# A helical minibinder on a DUF3577 domain

The binder covers a largely hydrophobic strand surface on a DUF3577 domain-containing protein from Pseudomonadota, together with the loops that border it. Of its 70 residues, those in the second helix lie across the strands, while the first helix reaches an acidic loop.

Target sequence: MSESSQASSPSSFFNLHVEGVGYLNRVRTVKPKKGQEFLACTVAALRGSDSDVSYTKFDCRVSGADAQAIVKRLENDVAADKAVIIGFRIADIYPEMFTFEKGDRKGQPGVSIKGRLLRIKFAKVNGEPIDVPQPARAEERESVPF

Starting binder: DFIPNRQLRGVANELARVVREMREEGVTPETAREARQLILLAETFLEYFNITRRLRRRTERVIRQARALL

Folding the sequences together gives this model.
Amino acid sequence: MSESSQASSPSSFFNLHVEGVGYLNRVRTVKPKKGQEFLACTVAALRGSDSDVSYTKFDCRVSGADAQAIVKRLENDVAADKAVIIGFRIADIYPEMFTFEKGDRKGQPGVSIKGRLLRIKFAKVNGEPIDVPQPARAEERESVPF
Amino acid sequence: DFIPNRQLRGVANELARVVREMREEGVTPETAREARQLILLAETFLEYFNITRRLRRRTERVIRQARALL
């Protein structure tokens, strides 16, 4: 298995990246009919402006060895409904349409924003920080505009 | 840290709105959950980013106000 590169997956994917702060939810192992099992989660990312704050949800496959290890360590905390906050990098986002199959919205269209969770920059569980690997300082900081 | 300061200002503004709601209408399970969520976010920004002194002081005040109601 290739080692996760520092800031991104070592794969052939393009570099469409989004970064932010949000909540980690719905950690689960997905068992597709074809292919290997993979770790999945939902990230409720903070969005908006200083006058209008809200959240965008990303339905992610966890990619990269470091991110997988961290999400695995957090799985029980998320399952216990603890508040898990992460700094994240998500890649390769795209919309996926679906039709609600049950409930009040049955038959209505929905959209999921899919992506690959490449990196967890920091994490807190119910306000308590956990230890996560630090990136190379120059390539990770917000001050790298290129 | 221009962007993290804007994010925290937004979180603090929203927390202040929830505090006002709790004072005027009483604390409900929903407003308590919302306030606790916003407190944790605000503290995360204060911990992991370089926040201006003025915004830090305001944010800490709003957190104290929220906690006094919870």
């Amino acid at each position: 298995m290739s080692e996760s590169s520092q800031a991104s997956s070592p794969s052939s994917f393009f570099n469409l990246h989004v970064e932010g702060v949000g909540y980690l939810n719905r950690v689960r192992t997905v068992k597709p009919k074809k292919g290997q099992e993979f770790l999945a989660c939902t990230v409720a990312a903070l969005r908006g402006s200083d006058s209008d704050v809200s959240y965008t949800k990303f339905d992610c496959r966890v990619s990269g060895a470091d991110a997988q290890a961290i999400v695995k360590r957090l799985e029980n905390d998320v399952a216990a409904d603890k508040a898990v906050i992460i700094g994240f990098r998500i890649a390769d986002i795209y919309p996926e349409m679906f039709t609600f199959e049950k409930g009040d919205r049955k038959g209505q269209p929905g959209v999921s924003i899919k992506g690959r969770l490449l990196r967890i920059k920091f994490a807190k569980v119910n306000g308590e920080p956990i230890d996560v690997p630090q990136p190379a300082r120059a390539e990770e900081r917000e001050s790298v505009p290129f | 840290d221009f962007i993290p300061n804007r994010q925290l200002r937004g979180v603090a503004n929203e927390l202040a709105r929830v505090v006002r709601e709790m004072r005027e209408e009483g604390v409900t399970p929903e407003t308590a959950r919302e306030a606790r969520q916003l407190i944790l976010l605000a503290e995360t920004f204060l911990e992991y980013f370089n926040i201006t002194r003025r915004l830090r002081r305001r944010t800490e005040r709003v957190i104290r106000q929220a906690r006094a109601l919870l």

The structures and binding outcomes here are all predictions, with no experimental measurement behind them. Every mutation is in the binder, and each variant is compared with the template, the best design so far.

## The Y23 edge and the D50 loop of the target

We begin with R6M+Q37M+R58Y. R6 grazes target S49 and D50, Q37 rests on target Y23 and hydrogen-bonds to it through its own backbone, and R58 has no steady partner. Together the mutations are predicted to make the binder more potent. M37 keeps both Y23 interactions and reaches target A83, while binder L40 gains target N126. Methionine plausibly suits this nonpolar edge, though its share cannot be separated. This variant becomes the template.

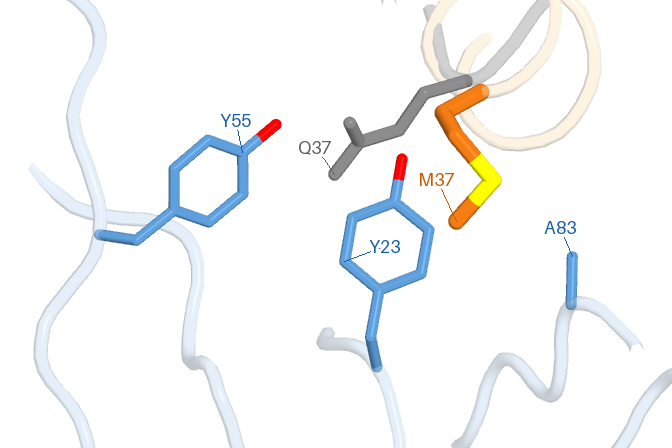
Q37M beside target Y23, Y55 and A83, with the old side chain gray, the new one orange and target residues blue. Each close-up shows one of several predicted models, with close polar atoms joined by dashes; the text counts only contacts that most of the models share.

Next is E43Q+E47Y+F49W. E43 brushes target K124, E47 forms a salt bridge with it, and F49 lies against target V21 and F122. Predicted affinity worsens sharply, and no reliable binding mode emerges. Removing both acids near the lysine may be costly, as may the bulk of tryptophan.

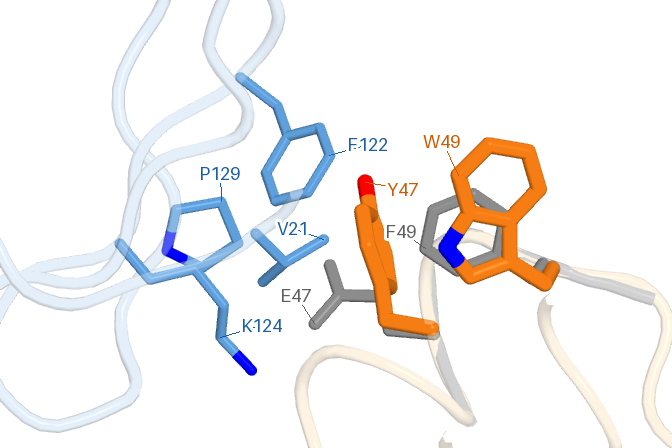
F49W and E47Y overlaid on the template pose, near target V21, F122 and K124.

In G10I+E14F, the glycine skims target S49, D50 and V53, and the glutamate has no lasting contact. Against the template, this variant's modelled hold is firmer. F14 settles on target V53, while I10 touches only lightly. Binder N13 and R17 gain hydrogen bonds to target D50, as binder R9 loses its packing and salt bridge there and Q7 leaves target L46. Added hydrophobic cover and the new bonds probably outweigh those losses. Both mutations carry forward.

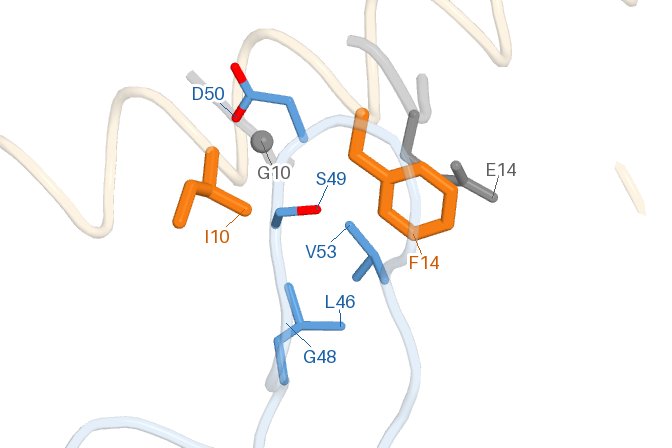
G10I and E14F beside target L46, D50 and V53.

## Helix 2 across the strands

L40M+E43Y changes a leucine lying against target N126 and the glutamate at the fringe of target K124. Computed binding worsens greatly. The binder cannot be placed with confidence, so crowding by the longer or larger side chains is only a guess.

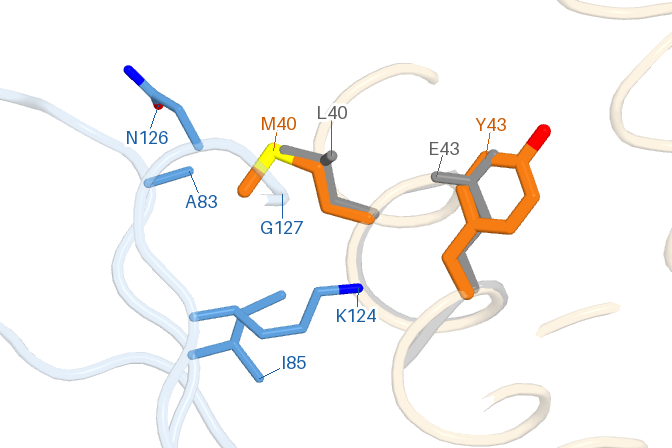
L40M and E43Y overlaid on the template pose, near target I85, K124 and N126.

R33N+Y48W replaces an arginine salt-bridged to target D81 and a tyrosine resting on target F122 and K124. The mutant is expected to bind far less avidly, and its placement is uncertain. The indole may fit poorly where tyrosine lay, but the lost charge confounds that reading.

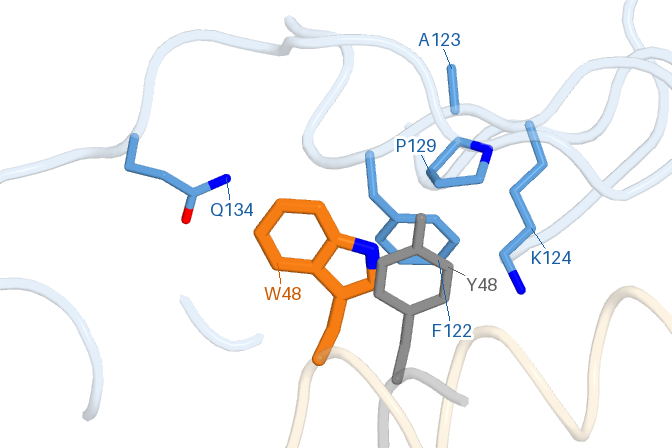
Y48W beside target F122, K124 and P129.

R33Y+F45Y changes that same arginine, along with a phenylalanine on target V21. Swapping these in is predicted to leave a stronger binder. Y33 gives up the bridge to target D81 and finds no steady partner, while Y45 stays on V21. The contacts do not explain the gain, though they suggest that the bridge is dispensable. This is the new template.

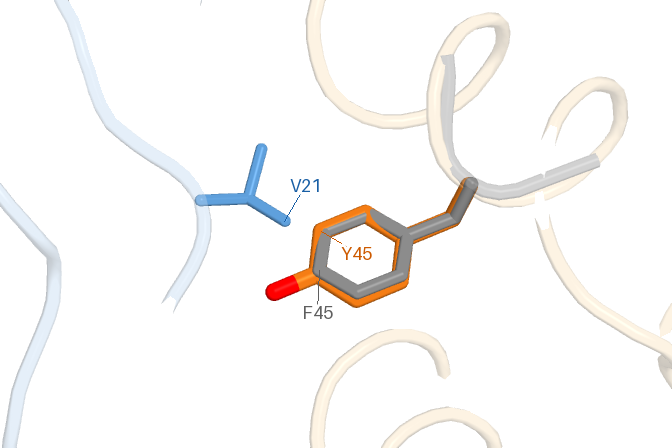
F45Y beside target V21.

## Where both helices meet the target

In N13D+F14H+L40F, N13 hydrogen-bonds to target D50, F14 covers target L46 and V53, and L40 now only skirts the target around I85 and N126. The mutations are predicted to render the binder much less potent, with no dependable pose. Aspartate could repel D50, and histidine is probably a poorer partner for aliphatic side chains.

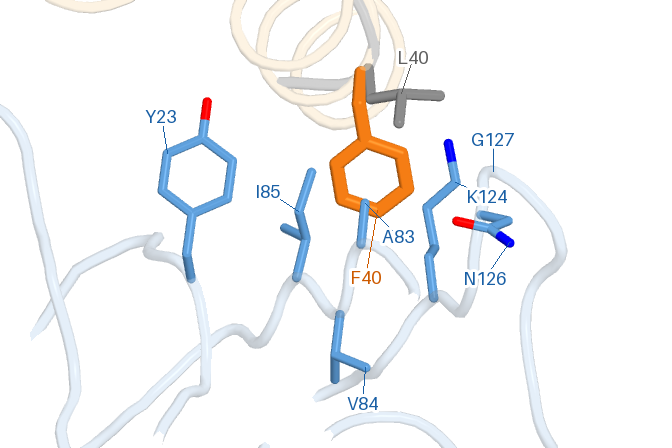
L40F overlaid on the template pose, near target A83, I85, K124 and N126.

Next comes R17E+E47Y+Y48S. R17 bonds to the backbone of target D50, E47 pairs with target K124, and Y48 covers target F122 and K124. Computed affinity falls steeply, and the complex is poorly defined. Likely costs include an acid near D50, the missing salt bridge and the loss of a broad aromatic face.

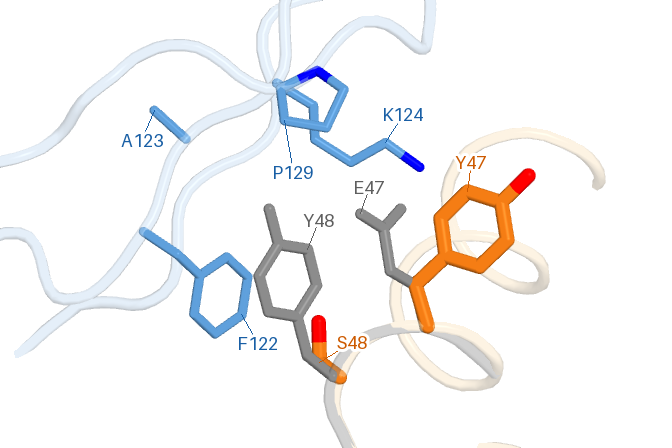
Y48S and E47Y overlaid on the template pose, near target F122 and K124.

R17H+L41M alters the arginine at the target's D50 backbone and a leucine seated among target V21, Y23, L46 and I85. The modelled hold is much looser than the template's. H17 loses the hydrogen bond, and M41 trades target L46 for G22. Histidine may be too short, and branched leucine may fill its site better.

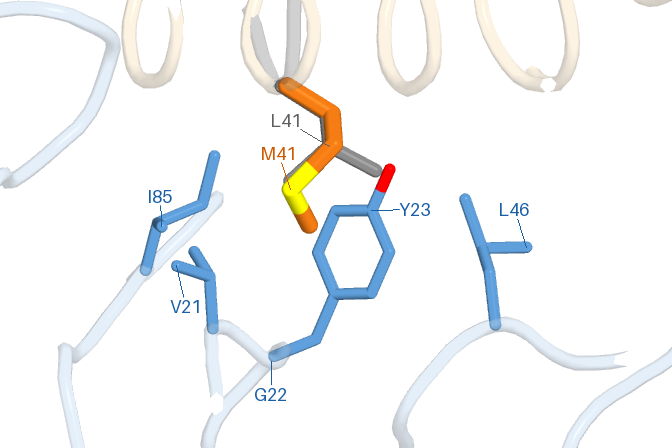
L41M among target V21, G22, Y23, L46 and I85.

I10F+E47R replaces an isoleucine that skims the target's D50 loop and the glutamate paired with target K124. Predicted binding worsens markedly, leaving no trustworthy pose. Arginine would face a like charge, and phenylalanine might crowd the loop.

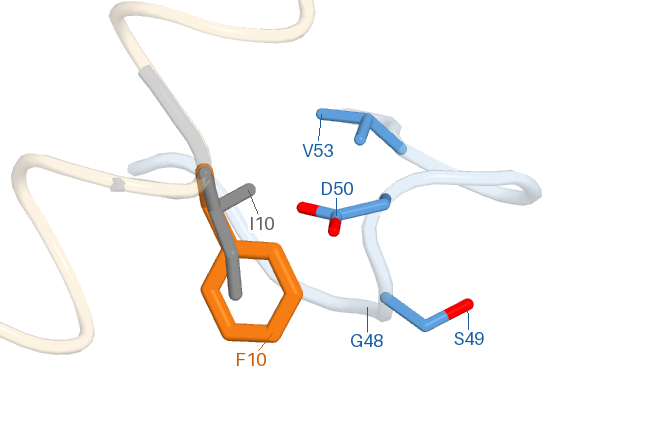
I10F overlaid on the template pose, near target G48, S49, D50 and V53.

## The strand surface around target V21 and I85

M37Q+F49Y changes the methionine on target Y23 and A83 and the phenylalanine on target V21 and F122. This mutant is expected to bind much less avidly. Q37 keeps its Y23 interactions but loses A83, and Y49 keeps V21 but loses F122. Both sites seem to prefer the less polar residue, although either could dominate.

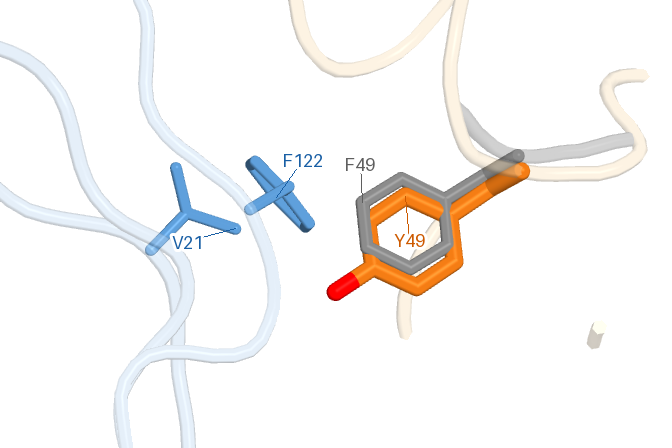
F49Y beside target V21 and F122.

In I10H+L38E+T44F, I10 brushes the target's D50 loop, L38 grazes target Y23, L46 and Y55, and T44 nestles among target I85, F122 and K124. These swaps are predicted to leave a far weaker binder, with no settled placement. A ring may overfill position 44, and E38 would bring charge to a nonpolar patch.

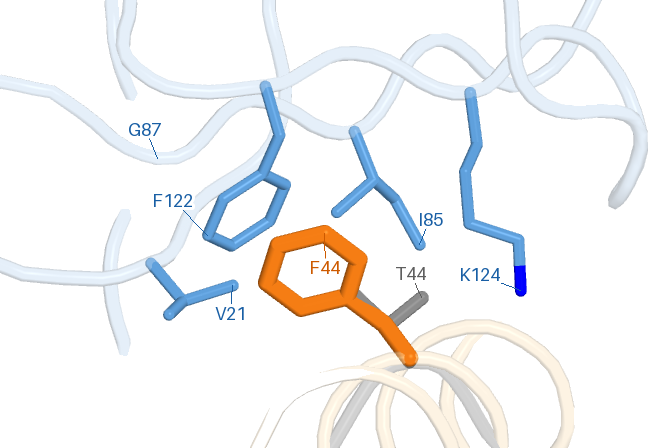
T44F overlaid on the template pose, near target I85, F122 and K124.

R17E+L41M returns to the arginine bonded to target D50 and the leucine among target V21, Y23, L46 and I85. In the model, the pair renders the binder far less potent. E17 has no steady contact, and M41 again exchanges target L46 for G22. Both L41M variants also remove R17, so the two effects remain entangled.

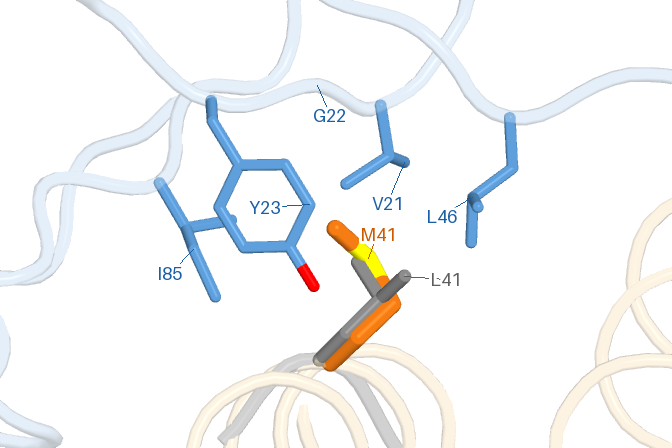
L41M beside target V21, G22, Y23, L46 and I85.

Then comes M37L+L40Y+E47R. M37 lies on target Y23 and A83, L40 sits loosely near target I85 and N126, and E47 bridges to target K124. Predicted affinity drops heavily, and no clear pose results. The charge reversal is again a suspect, though tyrosine may also be too large at position 40.

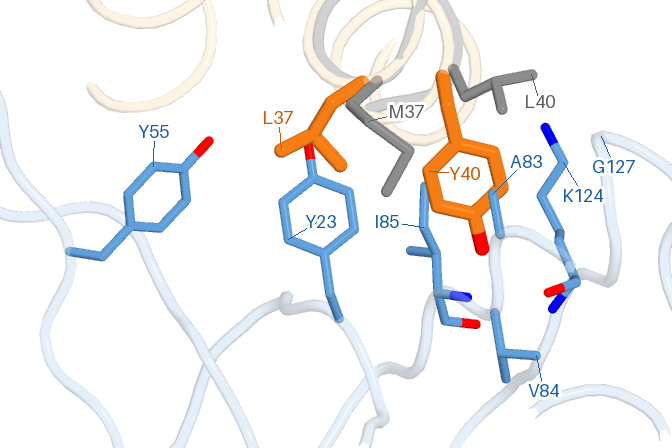
M37L and L40Y overlaid on the template pose, near target Y23, A83, I85 and K124.

## The target's D50 loop and F122 patch

I10F+T44Q changes the light contact with the target's D50 loop and the threonine against target I85, F122 and K124. The variant's computed hold is far looser, and its position is unresolved. Both replacements are larger, so lack of room is a reasonable inference at either site.

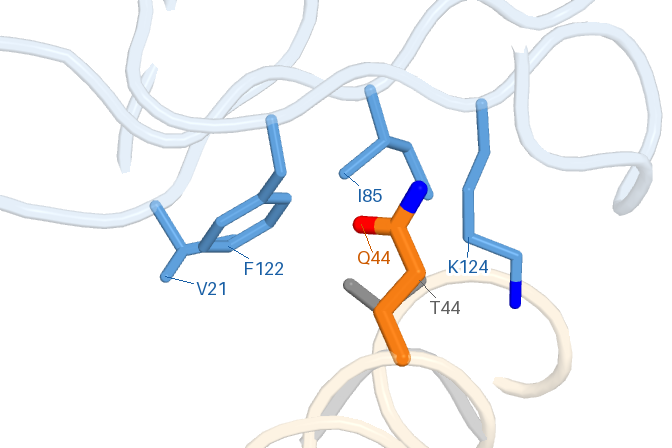
T44Q overlaid on the template pose, near target I85, F122 and K124.

I10L+T44V+Y48F alters those same two residues and the tyrosine on target F122 and K124. Predicted binding worsens, though less severely. L10 rests on target D50, V44 and F48 keep their predecessors' partners, and binder R17 and E47 add packing on target S51 and K124, respectively. These contacts do not account for the decline; the two lost hydroxyls or the altered branching at position 10 might.

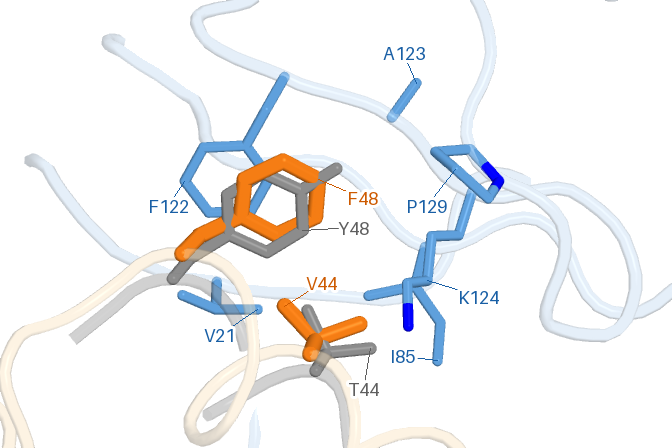
T44V and Y48F beside target I85, F122 and K124.

F14N+F49W replaces one ring on target L46 and V53 and another on target V21 and F122. The mutant is expected to bind far less avidly, and has no convincing pose. Asparagine would give up hydrophobic cover, and tryptophan may again be too bulky.

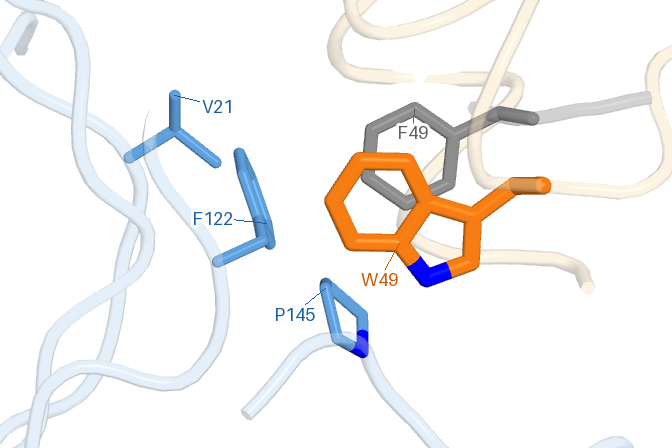
F49W beside target V21, F122 and P145.

## The whole interface

The best design is the template reached with R33Y+F45Y, carrying R6M+G10I+E14F+R33Y+Q37M+F45Y+R58Y in all. It is predicted to bind far better than the start, through a confidently modelled interface.

Final binder: DFIPNMQLRIVANFLARVVREMREEGVTPETAYEARMLILLAETYLEYFNITRRLRRYTERVIRQARALL

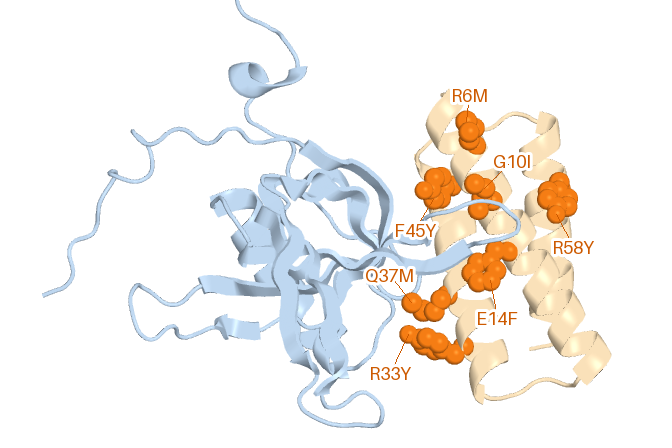
The final complex, with the target pale blue, the binder pale orange and side chains that differ from the start as orange spheres.

The predictions favor a closely fitted, mostly nonpolar stripe along binder helix 2 and the following loop. M37 meets target Y23 and A83, L41 sits centrally, and compact T44 fits against target I85 and F122. The binder's Y45, Y48 and F49 supply aromatic cover over target V21, F122 and K124, with an acid at position 47 to pair with that lysine. On helix 1, they favor F14 over target L46 and V53, with N13 and R17 donating hydrogen bonds to target D50.

They disfavor designs that lose the acid at binder position 47, put acids at 13 or 17, make 14 polar, enlarge 40 or 44, or place a ring at 10 or tryptophan at 48 or 49. No mutation is tested alone, so each preference is an inference from combinations.